The target was cytokinin riboside 5'-monophosphate phosphoribohydrolase from Bacteroidota.

Target sequence: MERKICIYCASSNKVASKHFEATDILATELVKHGITAVYGGGSAGLMGRLANTMLAQGGKVVGVLPRFMEKVEWGHKGLTELILVEDMHERKKLLINEVDAVVALPGGCGTLEELMEVITLKRLGKFTKPIIILNLDGFYTPLVELLDKMIEEKFMRPEHRSIWTVVNRPEEILPAIESAPEWSEDKINIAAV

Starting minibinder: MLVSLKEVAKAFKDPDELLAYFQDRFPDFLTPEDEAEFYRIYASGDDEAFEAFLRKLVKRQRQ

Modelled complex:
Amino acid sequence: MERKICIYCASSNKVASKHFEATDILATELVKHGITAVYGGGSAGLMGRLANTMLAQGGKVVGVLPRFMEKVEWGHKGLTELILVEDMHERKKLLINEVDAVVALPGGCGTLEELMEVITLKRLGKFTKPIIILNLDGFYTPLVELLDKMIEEKFMRPEHRSIWTVVNRPEEILPAIESAPEWSEDKINIAAV
Amino acid sequence: MLVSLKEVAKAFKDPDELLAYFQDRFPDFLTPEDEAEFYRIYASGDDEAFEAFLRKLVKRQRQ
Repeated sequence: MERKICIYCASSNKVASKHFEATDILATELVKHGITAVYGGGSAGLMGRLANTMLAQGGKVVGVLPRFMEKVEWGHKGLTELILVEDMHERKKLLINEVDAVVALPGGCGTLEELMEVITLKRLGKFTKPIIILNLDGFYTPLVELLDKMIEEKFMRPEHRSIWTVVNRPEEILPAIESAPEWSEDKINIAAV
Repeated sequence: MLVSLKEVAKAFKDPDELLAYFQDRFPDFLTPEDEAEFYRIYASGDDEAFEAFLRKLVKRQRQ
């Protein structure tokens, strides 16, 4: 039975080597477990490293990319499958369609936007699978603290803390997916504070 | 073959959202001068300039 995991990650080539090393570890674990990666289809930065490392080890990688970016050759050319979209909403839906989890690697505003959107979808019951945040060397600690403060200040409910799972090392990602708290398709009561 | 700025713009709320998408995809190479060029191209609707702009960014990112 084939599992799919959506990976949110950046396309910068200039980030510290530890991010590339963590990406290689994740890529190797995904291939080892026969898990297909679904990602934004890019060939640069962590995107490119994820795809290249997985493909070099015989793994399967699916990209979801706006057609105009493929036309200008931004996309990775060697993927197992490339899904072209015309609509950014369709892109977002296809990235997480029938996946078994979402993993956010350290990244910029686009990665954060993707992460916060899937958190919102899960709050609404529109996504029910694990959401894993890789807090490599404390990169996401400020975000996690802000999310906790949203709950403390009653902008989110205490049960919403189960929406995301924070890990500190890439080796912890797959175990965290297996042990993540259950989340129902029934939306959590929206009597939001 | 030719990337249509008008068609691409339909996928984004406004030029700022499209520029933010490019900033995320080309973080190492998008300069203030590139941003100014983007807005000028967007205002003009020039498809050839838009495609050339994107291809320039892609080539720069590869190097």

All structures and binding outcomes here were computed predictions, and experiments might show otherwise.

## Trial 1: position 22

The mutation put arginine in place of Phe22, a helix 2 residue that lay against target Phe68. Set against the starting design, the variant was far inferior in predicted binding. It could not be placed on the target with confidence, perhaps because a charged side chain suited this nonpolar spot poorly. The starting sequence remained the working design.

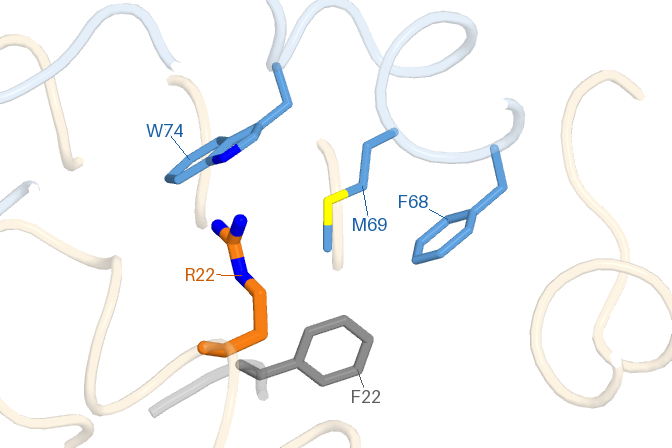
Arginine (orange) in place of binder Phe22 (gray), with target Phe68, Met69 and Trp74 (blue). In every panel, a dashed line is a polar contact in that particular model; the text goes by what most predictions agree on, which may be fewer bonds.

## Trial 2: positions 28 and 61

Tyrosine went in place of Asp28, and isoleucine in place of Gln61. The loop aspartate had hydrogen-bonded to target Ser12 and the Asn13 backbone and touched Lys14; the helix 4 glutamine had touched target Ala44 and hydrogen-bonded to Trp74. In terms of modelled binding, the pair made the binder far inferior to the working design. No reliable complex emerged. Lost hydrogen bonding was a plausible cause, but neither mutation could be singled out.

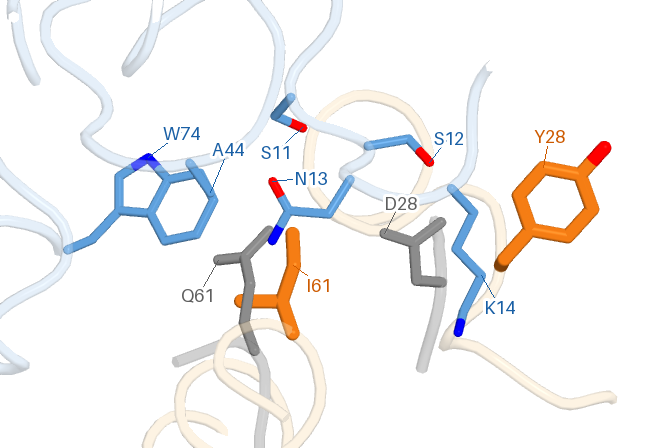
Tyrosine in place of binder Asp28 and isoleucine in place of Gln61, with target Ser12, Asn13, Lys14, Ala44 and Trp74.

## Trial 3: position 21

Leucine went in place of Tyr21, whose ring reached from helix 2 to target Pro66, Phe68, Met69 and Met88. The binder bearing leucine was predicted to engage the target less tightly than the working design. Leucine reached only Met88, and binder Asp24 stopped resting on target Gly110. The smaller side chain apparently could not span this hydrophobic patch.

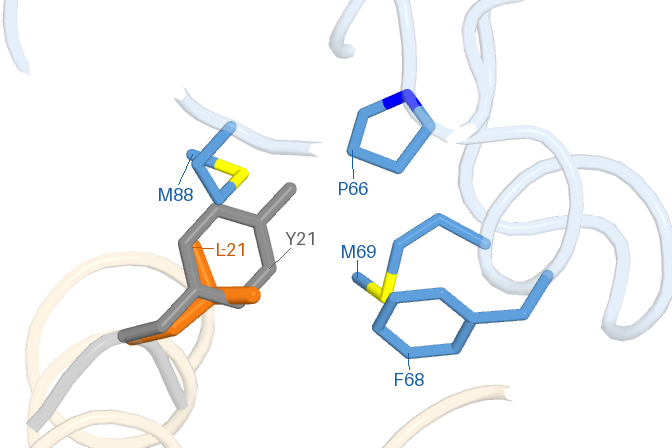
Leucine in place of binder Tyr21, with target Pro66, Phe68, Met69 and Met88.

## Trial 4: position 25

Glutamate went in place of Arg25 in helix 2. The arginine had touched target Met69 and Trp74, made a backbone hydrogen bond to Ser11, and sat near the target's positive Arg91. Compared with the working design, the variant showed superior computed binding and was carried forward.

Glu25 kept the backbone bond, hydrogen-bonded to target Trp74 and formed a salt bridge with Arg91. Turning repulsion into attraction probably outweighed the costs elsewhere, which included losing the salt bridge from binder Arg62 to target Glu73 and bringing binder Asp24 near the like charge of target Glu113.

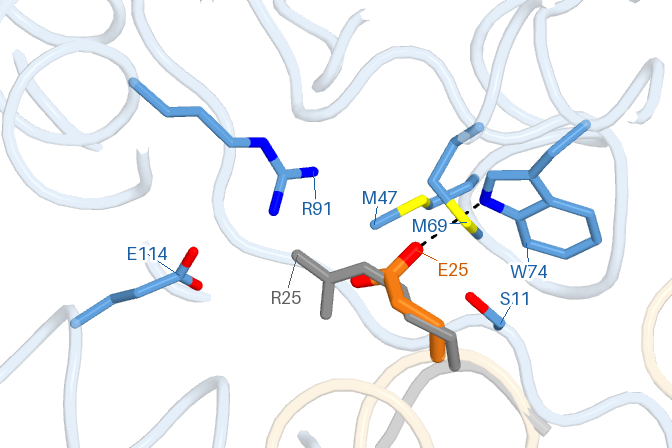
Glutamate in place of binder Arg25, with target Ser11, Met69, Trp74 and Arg91.

## Trial 5: position 26

Leucine went in place of Phe26, a loop residue nestled against target Met69 and Trp74. For binding the target, this mutation was predicted to leave the binder inferior to the working design. Leu26 kept Trp74 and gained a backbone hydrogen bond to target Ser11, but lost Met69. Thinner coverage of that methionine may have been the cost in this background.

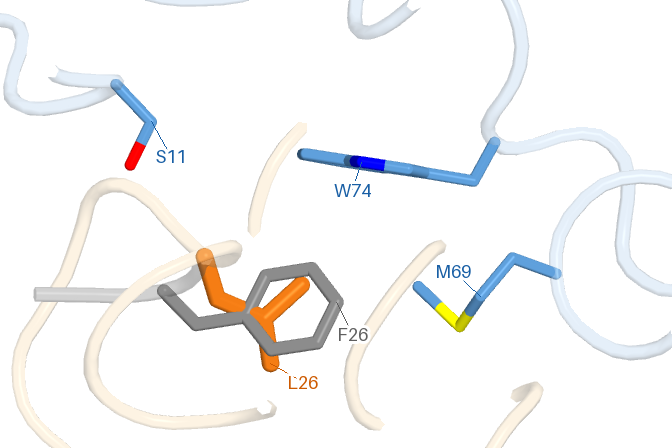
Leucine in place of binder Phe26, with target Ser11, Met69 and Trp74.

## Trial 6: position 21

Phenylalanine went in place of Tyr21, which covered target Pro66, Phe68, Met69 and Met88. The resulting binder was expected to engage the target about as tightly as the working design, and was not adopted. The new ring covered the same patch, suggesting that the ring mattered here more than the hydroxyl.

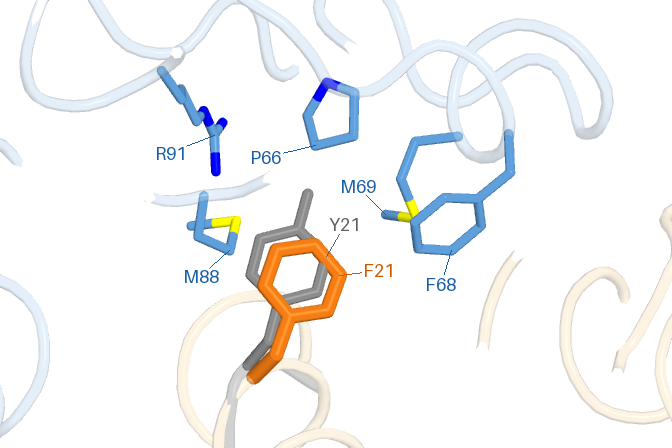
Phenylalanine in place of binder Tyr21, with target Pro66, Phe68, Met69 and Met88.

## Trial 7: positions 21 and 26

This trial combined phenylalanine in place of Tyr21 with leucine in place of Phe26. The tyrosine had contacted target Pro66, Phe68, Met69 and Met88, and the old phenylalanine target Met69 and Trp74. Set against the working design, the double variant was superior in predicted binding, and both mutations joined Glu25.

Phe21 held its patch, Leu26 now reached target Met69 as well as Trp74, and binder Glu25 also leaned on Trp74. Neither mutation had helped alone, so the gain belonged to the pair. Both side chains met Met69, and removing the hydroxyl may have let them settle around it together.

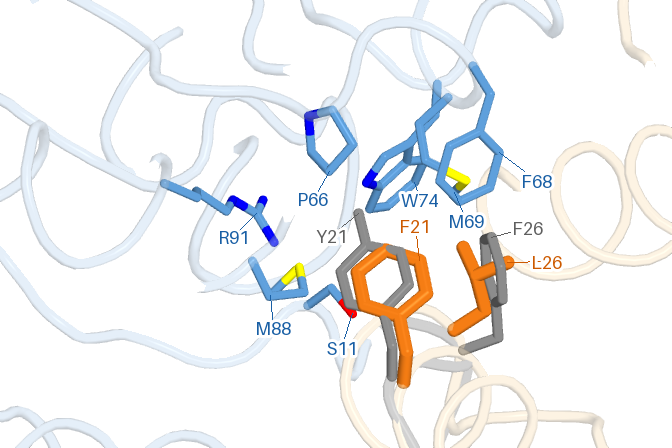
Phenylalanine in place of binder Tyr21 and leucine in place of Phe26, with target Pro66, Phe68, Met69, Trp74 and Met88.

## Trial 8: positions 24 and 28

Glutamine went in place of Asp24, and serine in place of Asp28. Asp24, in helix 2, had touched target Gly110 and hydrogen-bonded to its backbone, close to Glu113; Asp28 had held the target's Ser12–Lys14 loop. In modelled binding, these mutations made the binder far inferior to the working design.

Gln24 shed the charge repulsion but lost the Gly110 hydrogen bond, Ser28 made no lasting contact, and binder Glu25 lost its hydrogen bond to target Trp74. Releasing the target loop may have contributed, though the mutations were not tested separately.

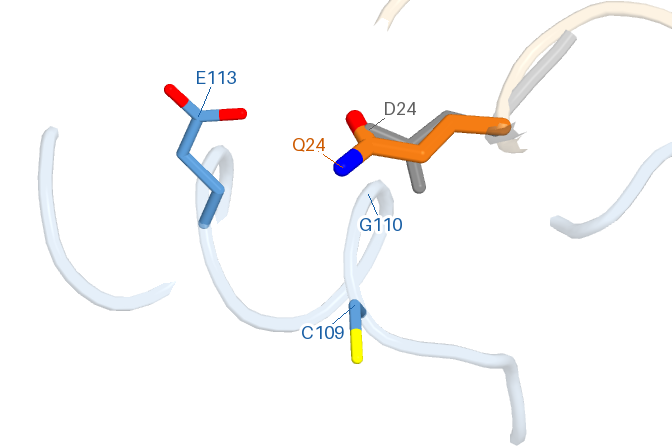
Glutamine in place of binder Asp24, with target Cys109, Gly110 and Glu113.

## Trial 9: position 11

Glycine went in place of Ala11, which sat in helix 1 against target Asp87. The binder bearing glycine was predicted to engage the target less tightly than the working design. Gly11 only grazed Asp87, and binder Leu54 lost contact with target Met69. The missing methyl group or a more flexible helix might have been responsible in this background.

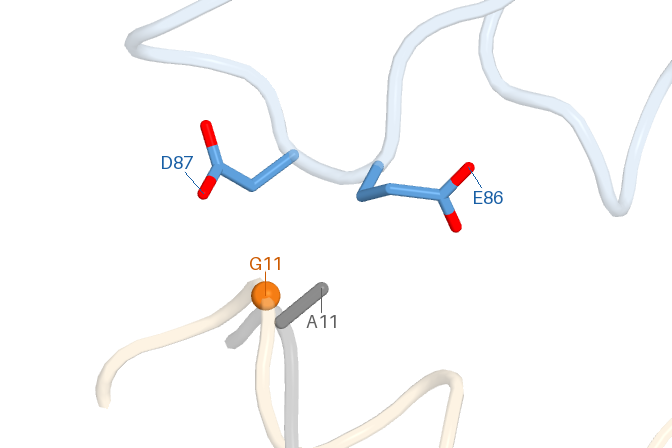
Glycine in place of binder Ala11, with target Glu86 and Asp87.

## Trial 10: position 13

Arginine went in place of Lys13, a loop residue without persistent target contact. Compared with the working design, the variant had inferior computed binding. Arg13 also stayed clear of the target, while binder Arg62 lost a hydrogen bond to target Ser43. Contacts at the mutated position offered no explanation.

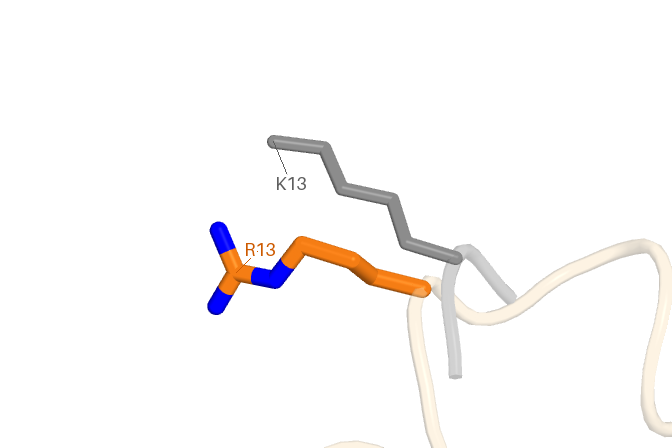
Arginine in place of binder Lys13.

## Trial 11: position 25

Phenylalanine went in place of Glu25, which paired with target Arg91 and hydrogen-bonded to Trp74 and, through its backbone, Ser11. In terms of predicted binding, the mutation left the binder far inferior to the working design. The ring contacted target Met47, Leu65, Trp74 and Arg91, but the salt bridge and the Trp74 hydrogen bond were gone. Added nonpolar contact seemed a poor substitute for these polar interactions.

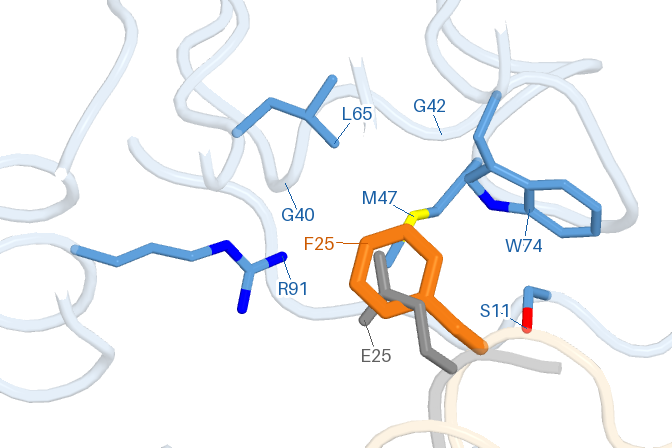
Phenylalanine in place of binder Glu25, with target Met47, Leu65, Trp74 and Arg91.

## Trial 12: position 55

Glutamine went in place of Arg55 in helix 4. The arginine had formed a salt bridge with target Glu73, hydrogen-bonded to the Lys71 backbone and lain along Val72. The binder carrying glutamine was expected to hold the target less tightly than the working design. Only the Val72 contact survived, probably because glutamine is shorter and uncharged.

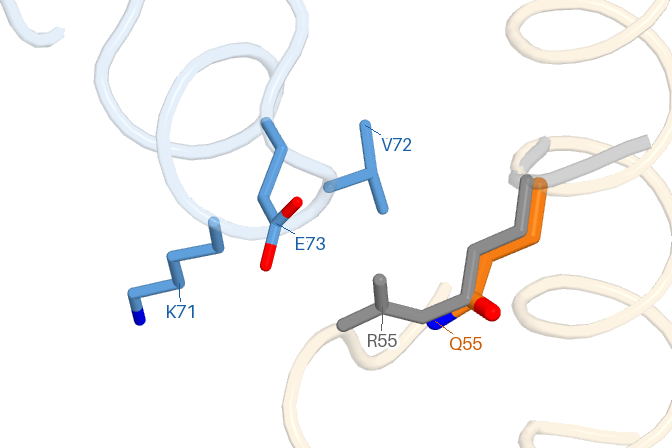
Glutamine in place of binder Arg55, with target Lys71, Val72 and Glu73.

## Trial 13: position 29

Alanine went in place of Phe29, a loop residue resting on target Lys14. Set against the working design, the variant showed superior modelled binding, and Ala29 was carried forward. The alanine made no regular target contact. Binder Pro27 gained contact with target Ser11, while binder Asp28 let go of target Ser12. Removing the ring may have let the loop reseat, but the contacts did not clearly explain the gain.

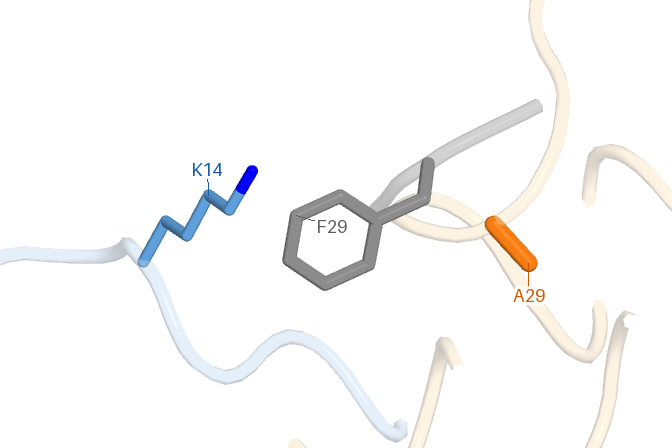
Alanine in place of binder Phe29, with target Lys14.

## Trial 14: positions 11 and 16

Glycine went in place of Ala11, which touched target Asp87, and glutamate in place of Asp16, a helix 2 residue with no stable target contact. For predicted binding, the pair left the binder about on par with the working design, and neither was kept. Gly11 brushed target Glu86 and Asp87, and Glu16 found no partner. Glycine's earlier penalty did not recur, but whether Glu16 or the newer Ala29 background offset it was unresolved.

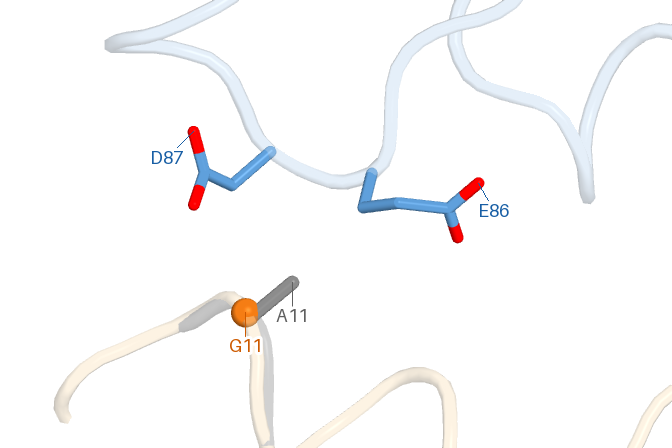
Glycine in place of binder Ala11, with target Glu86 and Asp87.

## Trial 15: positions 2 and 54

Glutamine went in place of Leu2, which skimmed target Lys71, and histidine in place of Leu54, which met target Phe68 and Val72 from helix 4. The binder bearing both was predicted to engage the target less tightly than the working design.

Gln2 remained marginal, and His54 added contact with target Met69. However, binder Phe22 lost target Phe68, and binder Arg55 lost its salt bridge to target Glu73. A polar ring in this nonpolar patch may have disturbed its neighbours, although its effect was not isolated.

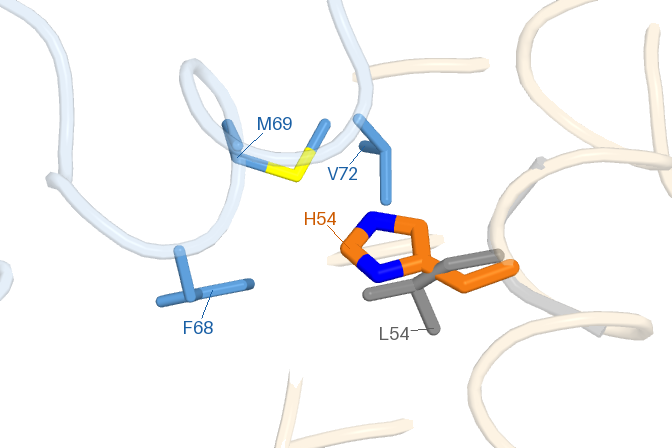
Histidine in place of binder Leu54, with target Phe68, Met69 and Val72.

## Trial 16: position 12

Leucine went in place of Phe12, a loop residue spanning target Phe68 and Met88. Compared with the working design, the variant was inferior in computed binding. Leu12 kept only Met88, and binder Ala11 traded target Asp87 for Phe68. A new salt bridge from binder Glu7 to target Lys71 apparently did not make up for the ring's lost reach.

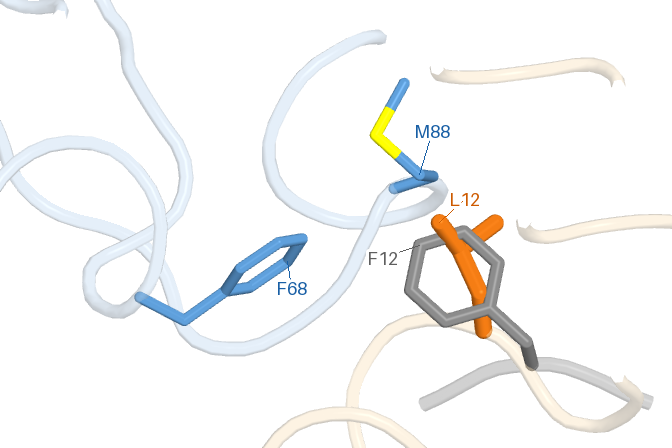
Leucine in place of binder Phe12, with target Phe68 and Met88.

## Trial 17: position 2

Lysine went in place of Leu2, in the N-terminal loop, which had only glancing contact with target Lys71. In modelled binding, the mutation left the binder roughly level with the working design, and it was not kept. Lys2 made a backbone hydrogen bond to Lys71, which seemed worth little at the edge of the interface.

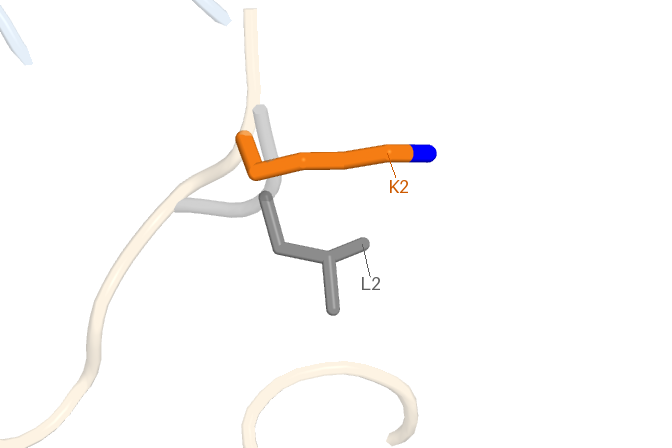
Lysine in place of binder Leu2.

## Trial 18: position 15

Alanine went in place of Pro15, a helix 2 residue lacking sustained target contact. The binder bearing alanine was expected to engage the target about as tightly as the working design, which was retained. Ala15 likewise found no partner, consistent with a position outside the interface.

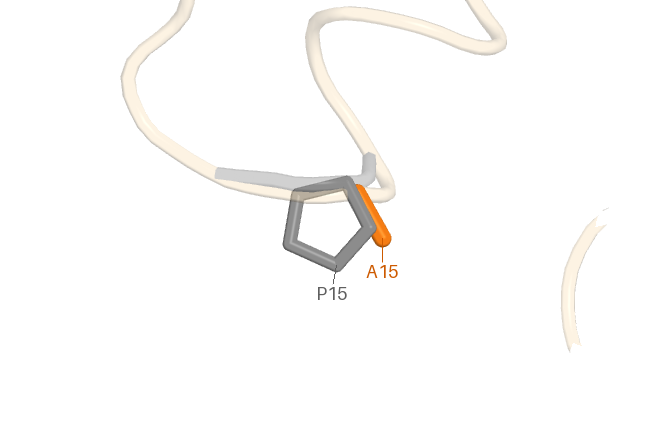
Alanine in place of binder Pro15.

## Final design

The best design came from trial 13, and its predicted binding was far better than that of the start. It carried phenylalanine in place of Tyr21, glutamate in place of Arg25, leucine in place of Phe26 and alanine in place of Phe29, and its interface was modelled with confidence.

Final sequence: MLVSLKEVAKAFKDPDELLAFFQDELPDALTPEDEAEFYRIYASGDDEAFEAFLRKLVKRQRQ

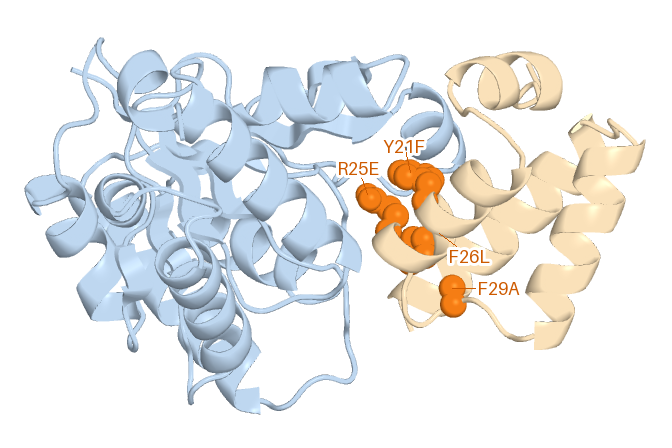
The final complex, with the target pale blue, the binder pale orange and the side chains that differ from the start as orange spheres.

## What the predictions favored

The predictions favored broad nonpolar coverage of target Phe68, Met69, Val72, Trp74 and Met88. On the binder, this meant aromatic rings at positions 12, 21 and 22, supported by Leu54 and Val58. Leucine at 26 helped only alongside phenylalanine at 21, and the small alanine was preferred to phenylalanine at 29.

Around that patch, they favored matched charges: glutamate at binder position 25 facing target Arg91 and Trp74, and arginine at 55 reaching target Glu73. Binder Asp28, against target Asn13 and Lys14, also looked worth keeping, as did binder Asp24 and Gln61, though the evidence for these and for Leu54 came only from paired mutations.

The predictions argued against a positive or aromatic side chain at binder position 25, arginine at 22, shrinking the rings at 12 or 21 to leucine, and trading the arginine at 55 for a shorter, neutral residue.